# A helical minibinder against a nuclear transport factor 2 family protein

The site on this target, a nuclear transport factor 2 family protein from Actinomycetes, poses a problem of mixed chemistry. A helix presents alanines, leucine and valine, with charged and polar side chains close by and a loop to one side. A binder has to cover nonpolar surface while accommodating neighbouring groups that would otherwise be surrounded by water. Here a 63-residue minibinder meets the site with its first and third helices.

Target sequence: MASFKDNLAEDVTLEGTVMNGVLTGRDAVLAQLAVVSQFYSERVDRFRFEHDDYLVEEYQAVVAGRPITATATMHRDASGRFDHVVVSHRPLSAALTFSRLIAESTLGSDTTNRFYRPEGQTYQDLLAYADEQPHGGIRL

Starting binder sequence: SMSLDDQFFDAFLQYFALAEAGKPEDYPRMGELIDEMEDLAKKAGSPFFAVVARVSRKLLASM

Backbone model:
Amino acid sequence: MASFKDNLAEDVTLEGTVMNGVLTGRDAVLAQLAVVSQFYSERVDRFRFEHDDYLVEEYQAVVAGRPITATATMHRDASGRFDHVVVSHRPLSAALTFSRLIAESTLGSDTTNRFYRPEGQTYQDLLAYADEQPHGGIRL
Amino acid sequence: SMSLDDQFFDAFLQYFALAEAGKPEDYPRMGELIDEMEDLAKKAGSPFFAVVARVSRKLLASM
């Protein structure tokens, strides 16, 4: 993370399948990547290559027992730091489940609204759901 | 001297390496690292770091 933190531009952006909108700023992006990375198990790298100023990686992993594949496209600025990060996940059902798990795990913070919620749910709906679960709302 | 941000991510990286190894004998040390992360997030006044520590705590408890 310290090395990774230094590899990010101050105004880096992050977007991808599991989140709504675009997140901007080194600290915010680092924190979000630190959060989401903790859900992966059994990670297996598939390929990595660079072309021009882009680094592309693909990896497979497991999230809550569901196989998931991620492709990360990362652009480097003139100093060699990443200034745009896009992470795409598949298949759709695993990506939606992953996004919901992240939302449930971040309840009570301003980041929860960046993730998938079932139709009609709000931040307050997620808080009520978490209070009803035996282990803080992390169940499927 | 390390900034609060650098101290936080140093503690997180140590925690994450232990979490990836998944050895039960490391769970007490993982808890100590999360305690440090929580304290550093408070000192930094960072809601972002606080979320990282909160998720780490929840995931450790589920192990």
């Amino acid at each position: 993370m310290a090395s990774f933190k230094d590899n990010l531009a101050e105004d880096v952006t992050l977007e991808g399948t599991v989140m709504n909108g675009v997140l901007t700023g080194r600290d915010a992006v680092l924190a979000q990547l630190a959060v989401v990375s903790q859900f992966y198990s059994e990670r297996v790298d598939r390929f990595r290559f660079e072309h021009d100023d882009y680094l592309v990686e693909e990896y497979q992993a497991v999230v809550a027992g569901r196989p998931i594949t991620a492709t990360a496209t990362m652009h480097r600025d003139a100093s060699g730091r990443f200034d745009h990060v896009v992470v795409s996940h598949r298949p759709l059902s695993a990506a939606l489940t992953f996004s919901r798990l992240i939302a449930e795990s971040t309840l009570g913070s301003d980041t929860t609204n960046r993730f998938y919620r079932p139709e009609g749910q709000t931040y307050q709906d997620l808080l009520a759901y978490a209070d009803e679960q035996p282990h803080g709302g992390i169940r499927l | 001297s390390m900034s609060l941000d650098d101290q936080f991510f140093d503690a997180f990286l140590q925690y994450f390496a232990l979490a990836e190894a998944g050895k039960p004998e490391d769970y007490p040390r993982m808890g100590e690292l999360i305690d440090e992360m929580e304290d550093l997030a408070k000192k930094a006044g960072s809601p972002f770091f606080a979320v990282v520590a909160r998720v780490s705590r929840k995931l450790l408890a589920s192990m």

All structures and binding effects here are model predictions, and experiments might show something different. Each design is made from, and compared with, the best one so far, called the parent. Mutations are always in the binder.

## Helix 1 and the middle of helix 3

The first design tries Leu13Trp+Val55Leu, and predicted binding to the target drops sharply. In the parent, binder Leu13 on helix 1 rests against target Met1, while binder Val55 on helix 3 sits among target Val35, Phe39 and Ser105. The variant cannot be placed reliably on the target, so there are no new contacts to interpret. Both mutations add bulk, which makes crowding plausible, but this design cannot say which is responsible. The starting sequence remains the parent.

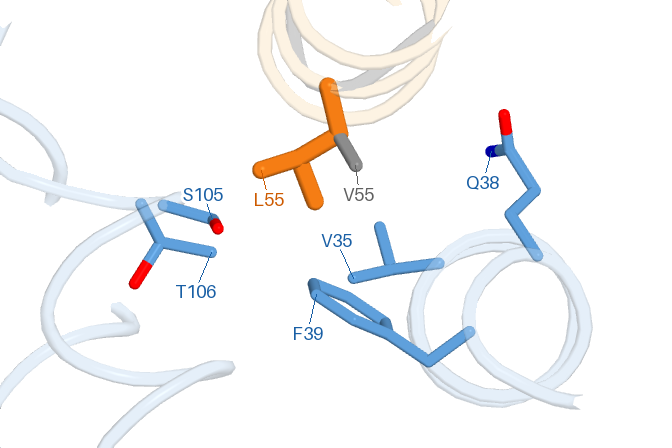
Val55Leu laid onto the parent's pose, with the old side chain gray, the new one orange, and target Val35, Gln38, Phe39, Ser105 and Thr106 blue. These views use one predicted model apiece and draw its polar contacts as dashes; some don't hold up in repeat predictions, and the text doesn't count them.

The Asp5Ser variant shows much better predicted binding. On helix 1, binder Asp5 forms a salt bridge with target Lys5 but also lies near target Asp27, another negative charge. Serine gives up the salt bridge and hydrogen bonds to target Arg26 and Asp27. Nearby, binder Asp6 gains a salt bridge with target Arg26, and binder Phe9 and Leu13 pick up target Ala31 and Ala2, respectively. Replacing repulsion with a small hydrogen-bonding group probably lets this end of the helix settle more closely. Asp5Ser is carried forward.

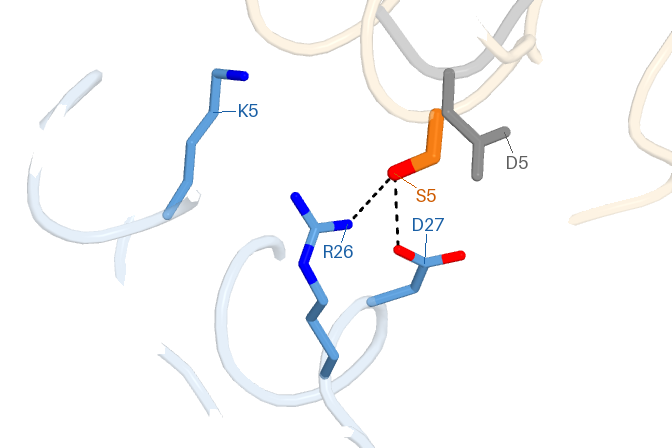
Asp5Ser with target Lys5, Arg26 and Asp27.

The model estimates that Ser5Val diminishes binding. Valine has no hydroxyl to continue the serine's hydrogen bonds with target Arg26 and Asp27, and it only grazes target Lys5 and Asp27. The bridge from binder Asp6 to target Arg26 disappears, and target Ala31 loses binder Phe9 while gaining binder Phe49. Since valine is also uncharged, serine's advantage seems to involve its hydrogen bonding as well as the absence of a negative charge. The parent keeps Ser5.

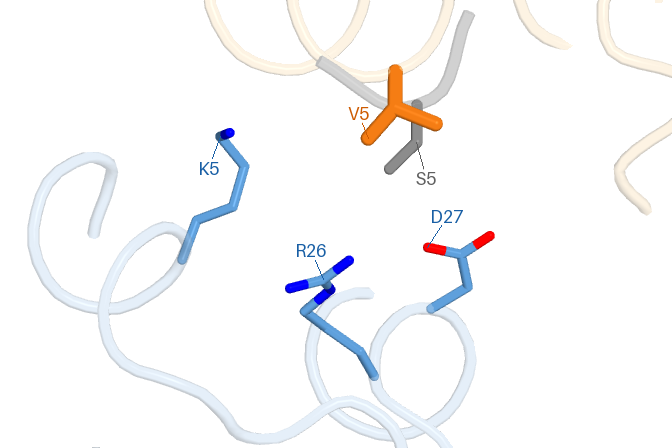
Ser5Val beside target Lys5, Arg26 and Asp27.

Engineered into the parent, Phe9Tyr+Phe12Tyr greatly loosens modelled binding. These helix 1 rings lie along the target helix, binder Phe9 against target Leu30 and Ala31, and binder Phe12 against target Ala34 and Gln38. The tyrosines keep much of that packing and add hydrogen bonds to the target backbone at Ala31 and Ala34. However, binder Ser5 and Asp6 lose their links to target Arg26, and binder Leu13 leaves target Ala2. Making room for the hydroxyls may shift helix 1, at a cost that these bonds and some new helix 3 contacts do not repay. Neither mutation is isolated, and neither is kept.

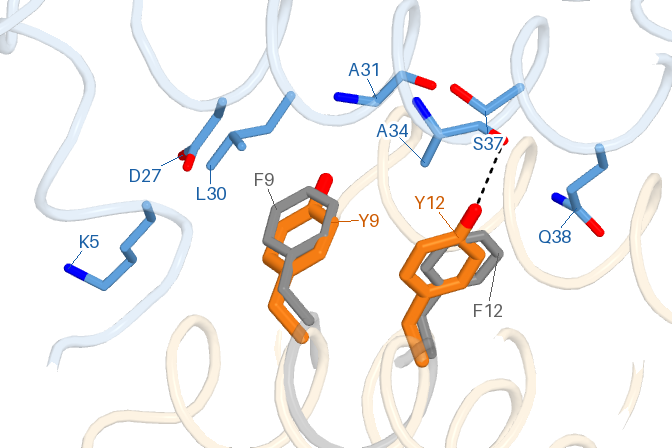
Phe9Tyr+Phe12Tyr along target Leu30, Ala31, Ala34, Ser37 and Gln38.

## Helix 3, from the target loop to the nonpolar patch

With Pro47Asn, binding holds steady according to the model. Binder Pro47, near the start of helix 3, only brushes target Asp110, and asparagine makes similarly slight contact with target Ser109 and Asp110. Binder Phe48 gains contact with target Ala31, and binder Arg54 gains a hydrogen bond to the backbone of target Ser105, with no evident net benefit. Position 47 appears too peripheral for this exchange to matter, and proline stays.

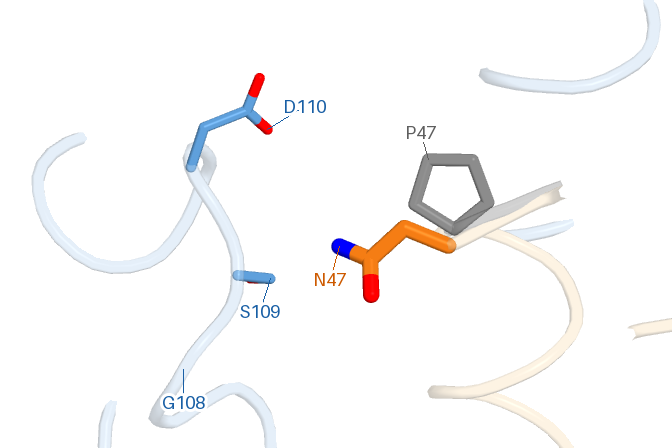
Pro47Asn near target Gly108, Ser109 and Asp110.

The Arg54Met variant shows better computed binding. Binder Arg54 reaches from helix 3 to hydrogen bond with the backbone of target Thr106 and Leu107. Methionine instead lies against target Thr106, and binder Val51 gains packing with target Thr111. Exposed hydrogen bonds compete with water, and partly burying a charge is costly, so a flexible nonpolar side chain may be the better match for the threonine surface. Arg54Met joins Asp5Ser in the parent.

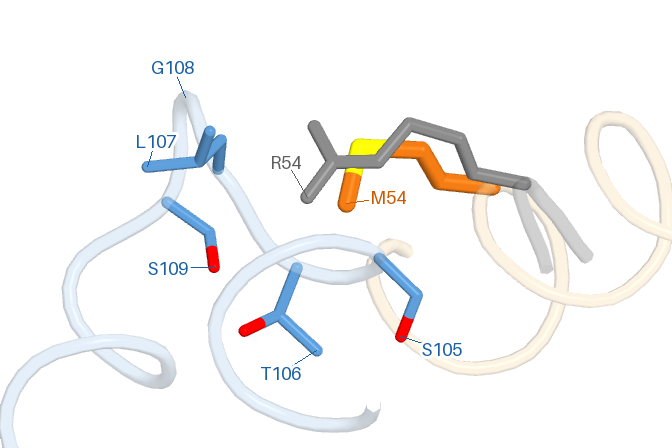
Arg54Met with the target segment from Ser105 to Ser109.

The model estimates that Val55Leu alone greatly diminishes binding. Leucine retains the valine's contacts with target Val35 and Phe39, but exchanges target Ser105 for Gln38. Its neighbours lose more: binder Val51 leaves target Thr111, binder Met54 leaves target Thr106, and binder Lys58 loses its hydrogen bond to the backbone of target Ser105. A new salt bridge between binder Asp10 and target Lys5 does not compensate. The longer side chain probably props helix 3 away from the target, which could also have contributed to the first design's result. The parent retains Val55.

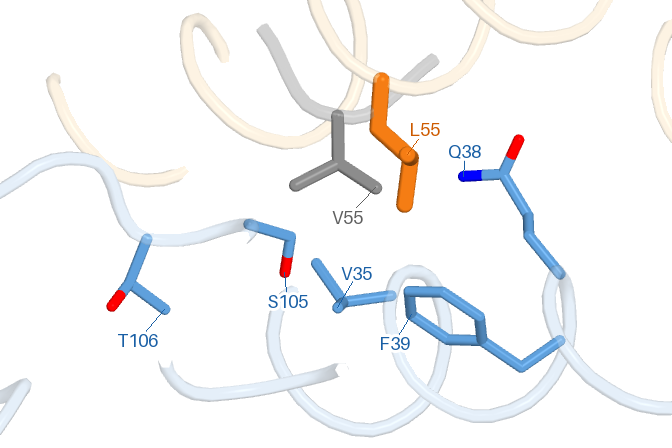
Val55Leu among target Val35, Gln38, Phe39, Ser105 and Thr106.

Introduced into the parent, Phe49Asn is predicted to loosen binding severely. The ring of binder Phe49, on helix 3, lies against target Asp27, whereas asparagine makes only glancing contact with target Ala31. The salt bridge from binder Asp6 to target Arg26 is also lost. Because that loss occurs on helix 1, the ring may both cover target surface and help hold the binder's helices in position. The mutation is dropped.

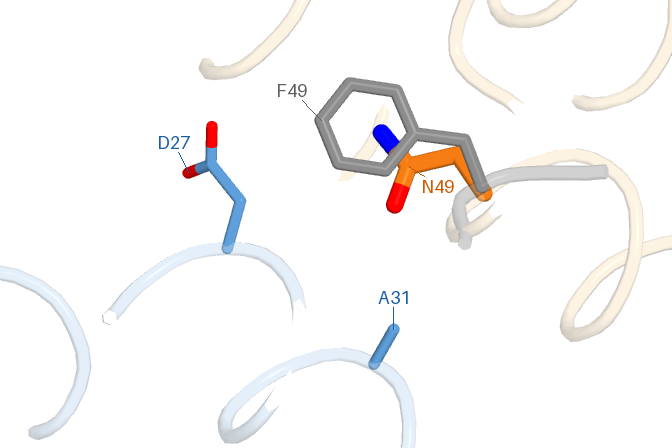
Phe49Asn with target Asp27 and Ala31.

The next design tries Val55Ile, and modelled binding drops. Isoleucine keeps the valine's contacts with target Val35, Phe39 and Ser105 and adds target Gln38 and Thr106, so the contacts alone do not explain the decline. One reading is that valine already fills the available space. Isoleucine shares its branching next to the backbone and may therefore fit less awkwardly than leucine, while still being a carbon too large. Valine stays in the parent.

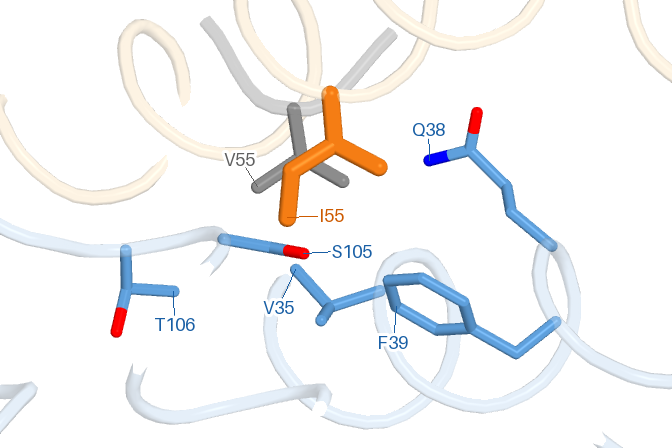
Val55Ile surrounded by target Val35, Gln38, Phe39, Ser105 and Thr106.

## Along the target helix, from Arg26 to Phe39

The Asp6Ile+Phe9Val variant shows much poorer predicted binding. On helix 1, binder Asp6 gives up its salt bridge with target Arg26, and the isoleucine finds no lasting partner. Binder Phe9 covers target Leu30 and Ala31, whereas valine scarcely reaches Leu30. Elsewhere, binder Tyr15 gains a hydrogen bond to target Gln38 and binder Phe48 meets target Asp27, while binder Val51 loses target Thr111. Removing both a charge pair and a broad aromatic contact plausibly explains the result, though their shares cannot be separated. The parent is unchanged.

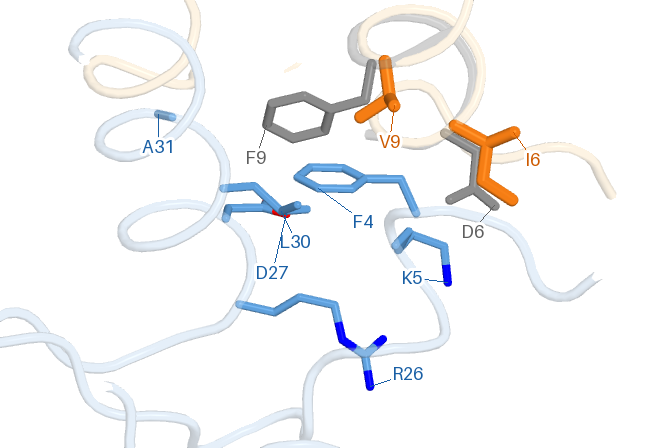
Asp6Ile+Phe9Val with target Lys5, Arg26, Asp27, Leu30 and Ala31.

The model estimates that Phe48Asp+Leu59Lys boosts binding. These positions lie toward opposite ends of helix 3. Binder Asp48 keeps the phenylalanine's contact with target Ala28 and adds a salt bridge to target Arg114. Binder Lys59 replaces the leucine's packing against target Gln38 and Phe39 with a hydrogen bond to the Gln38 backbone. Binder Tyr15 also gains a hydrogen bond to target Gln38, although binder Val55 loses touch with target Phe39 and Ser105. Charged side chains may suit these margins because they can reach polar partners while staying partly in water. The gain belongs to the pair, and both mutations enter the parent.

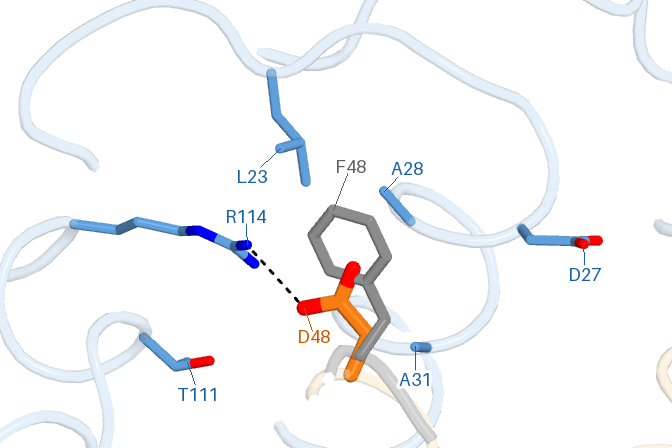
Phe48Asp with target Asp27, Ala28, Ala31, Thr111 and Arg114.

## Helix 1 beside target Gln38 and the target's N-terminus

Engineered into this parent, Phe16Asn preserves predicted binding. Binder Phe16, further along helix 1, rests on target Ser37 and Gln38, while asparagine only skims Gln38. The same substitution is very costly at binder position 49, so the value of a ring depends on its setting. Here it covers polar side chains and apparently contributes little. With no improvement, the parent keeps Phe16.

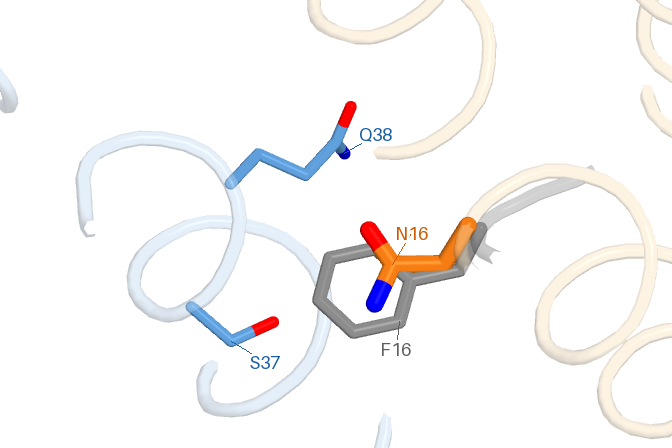
Phe16Asn beside target Ser37 and Gln38.

With Leu13Asp, computed binding holds steady. In the current parent, binder Leu13 contacts target Met1, Ala2 and Lys5. Aspartate exchanges this packing for a salt bridge with target Lys5. The new attraction may roughly balance the lost nonpolar contact, or both may be worth little at this edge of the site. Leucine is retained.

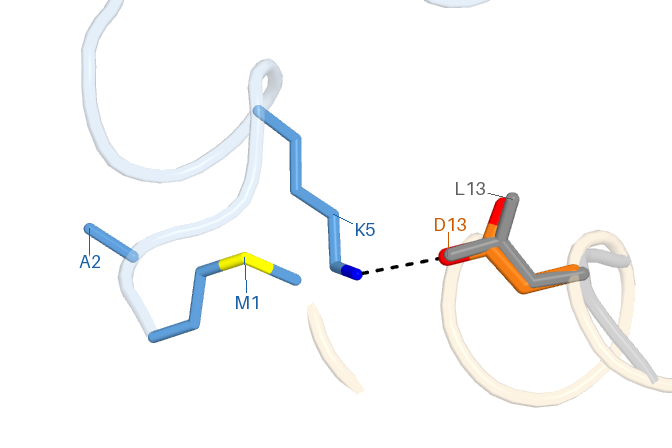
Leu13Asp with target Met1, Ala2 and Lys5.

The Phe16Trp variant shows essentially unchanged binding in the model. The larger ring keeps the phenylalanine's packing against target Gln38 but not Ser37, and binder Lys59 loses its hydrogen bond to the backbone of target Gln38. Extra aromatic area seems to find nothing useful to cover, and that backbone bond appears dispensable in this setting. The mutation is not carried forward.

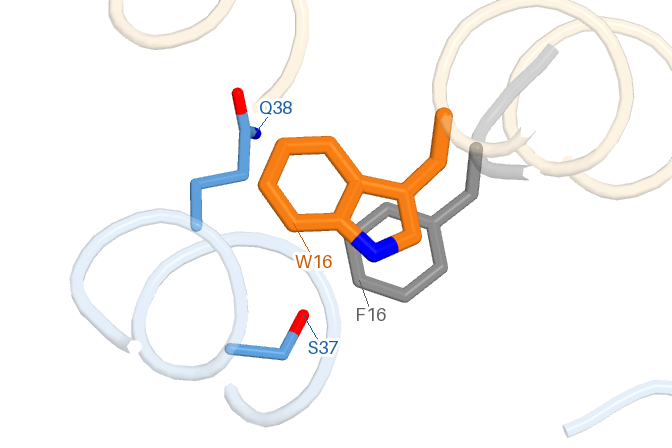
Phe16Trp with target Ser37 and Gln38.

The model estimates that Phe16His leaves binding about the same. Histidine, a smaller and more polar ring, makes only light contact with target Ser37 and Gln38, where phenylalanine lies more closely. Together with asparagine and tryptophan, it suggests that binder position 16 tolerates a wide range of size and polarity. The parent stays as it is.

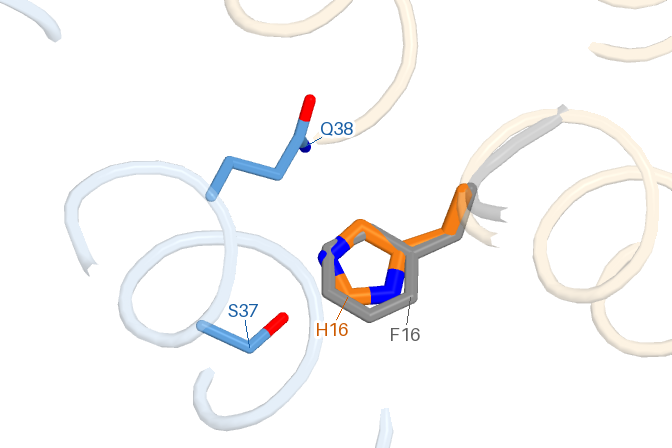
Phe16His near target Ser37 and Gln38.

## The centre and edge of the site

Built into the parent, Val52Phe+Val55Leu drastically loosens predicted binding. Binder Val52 on helix 3 sits against target Ala31, Ala34 and Val35, and binder Val55 also touches target Val35. No dependable bound arrangement emerges for the variant, so its contacts are unknown. Alanines allow helices to approach closely, and a phenyl ring could obstruct that approach. However, Val55Leu is already very damaging alone in an earlier parent, so the effect of Val52Phe remains unresolved. Both valines stay.

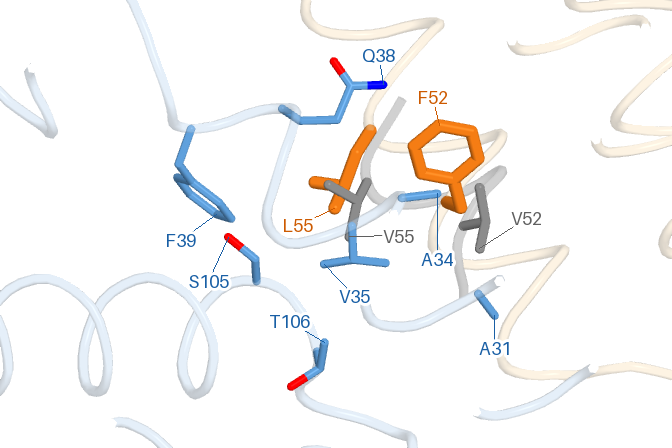
Val52Phe+Val55Leu with target Ala31, Ala34, Val35, Gln38, Phe39, Ser105 and Thr106.

With Leu13Met, predicted binding holds steady. Methionine keeps the leucine's contact with target Met1 but loses target Ala2 and Lys5, while binder Asp10 forms a salt bridge with that lysine. As with aspartate at position 13, this edge seems able to exchange packing for a charge pair with little net effect. The parent keeps Leu13.

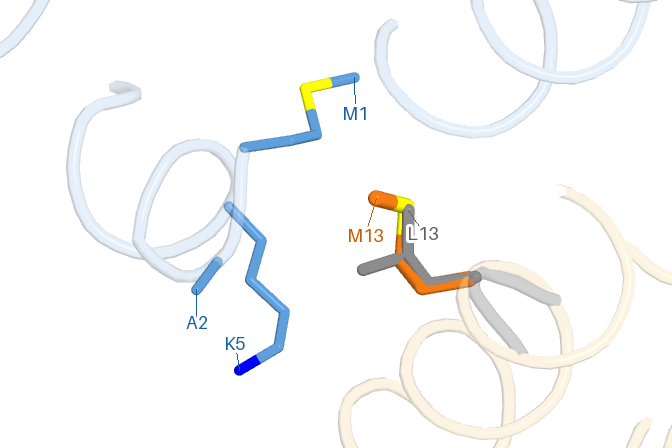
Leu13Met beside target Met1, Ala2 and Lys5.

## The whole interface

The best design overall carries Asp5Ser+Phe48Asp+Arg54Met+Leu59Lys. It is predicted to bind far better than the starting sequence, and its interface is modelled with confidence.

Best binder sequence: SMSLSDQFFDAFLQYFALAEAGKPEDYPRMGELIDEMEDLAKKAGSPDFAVVAMVSRKKLASM

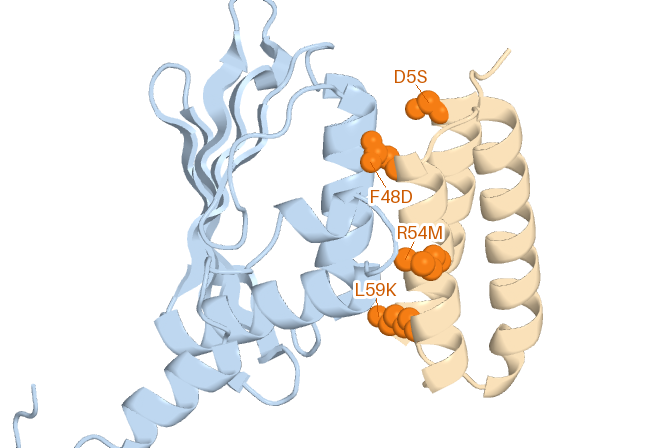
The whole final complex, with the target pale blue, the binder pale orange, and side chains that differ from the start as orange spheres.

The predictions favor a compact nonpolar centre against target Ala31, Ala34 and Val35, supplied by binder Val52 and Val55. The evidence is clearest at position 55, where isoleucine costs predicted binding and leucine costs much more. Around this centre they favor phenylalanine at binder position 49, and probably at 9 and 12, although those rings are changed only in paired mutations.

At the margins, the predictions favor side chains matched to the local chemistry: a small, neutral hydrogen bonder at binder position 5 beside target Arg26 and Asp27, and methionine at binder position 54 against target Thr106. Binder Asp48 and Lys59 are favored as a pair, facing target Arg114 and the Gln38 backbone. The bridge from binder Asp6 to target Arg26 looks worth preserving, since several poorer designs lose it. Binder Tyr15 and Ser56 hydrogen bond to target Gln38, and binder Lys58 to the backbone of target Ser105, but none is tested directly. Binder positions 13, 16 and 47 tolerate every single substitution tried. The predictions argue against extra bulk at binder position 55, an acid or a nonpolar valine at position 5, and a small polar residue in place of the ring at position 49.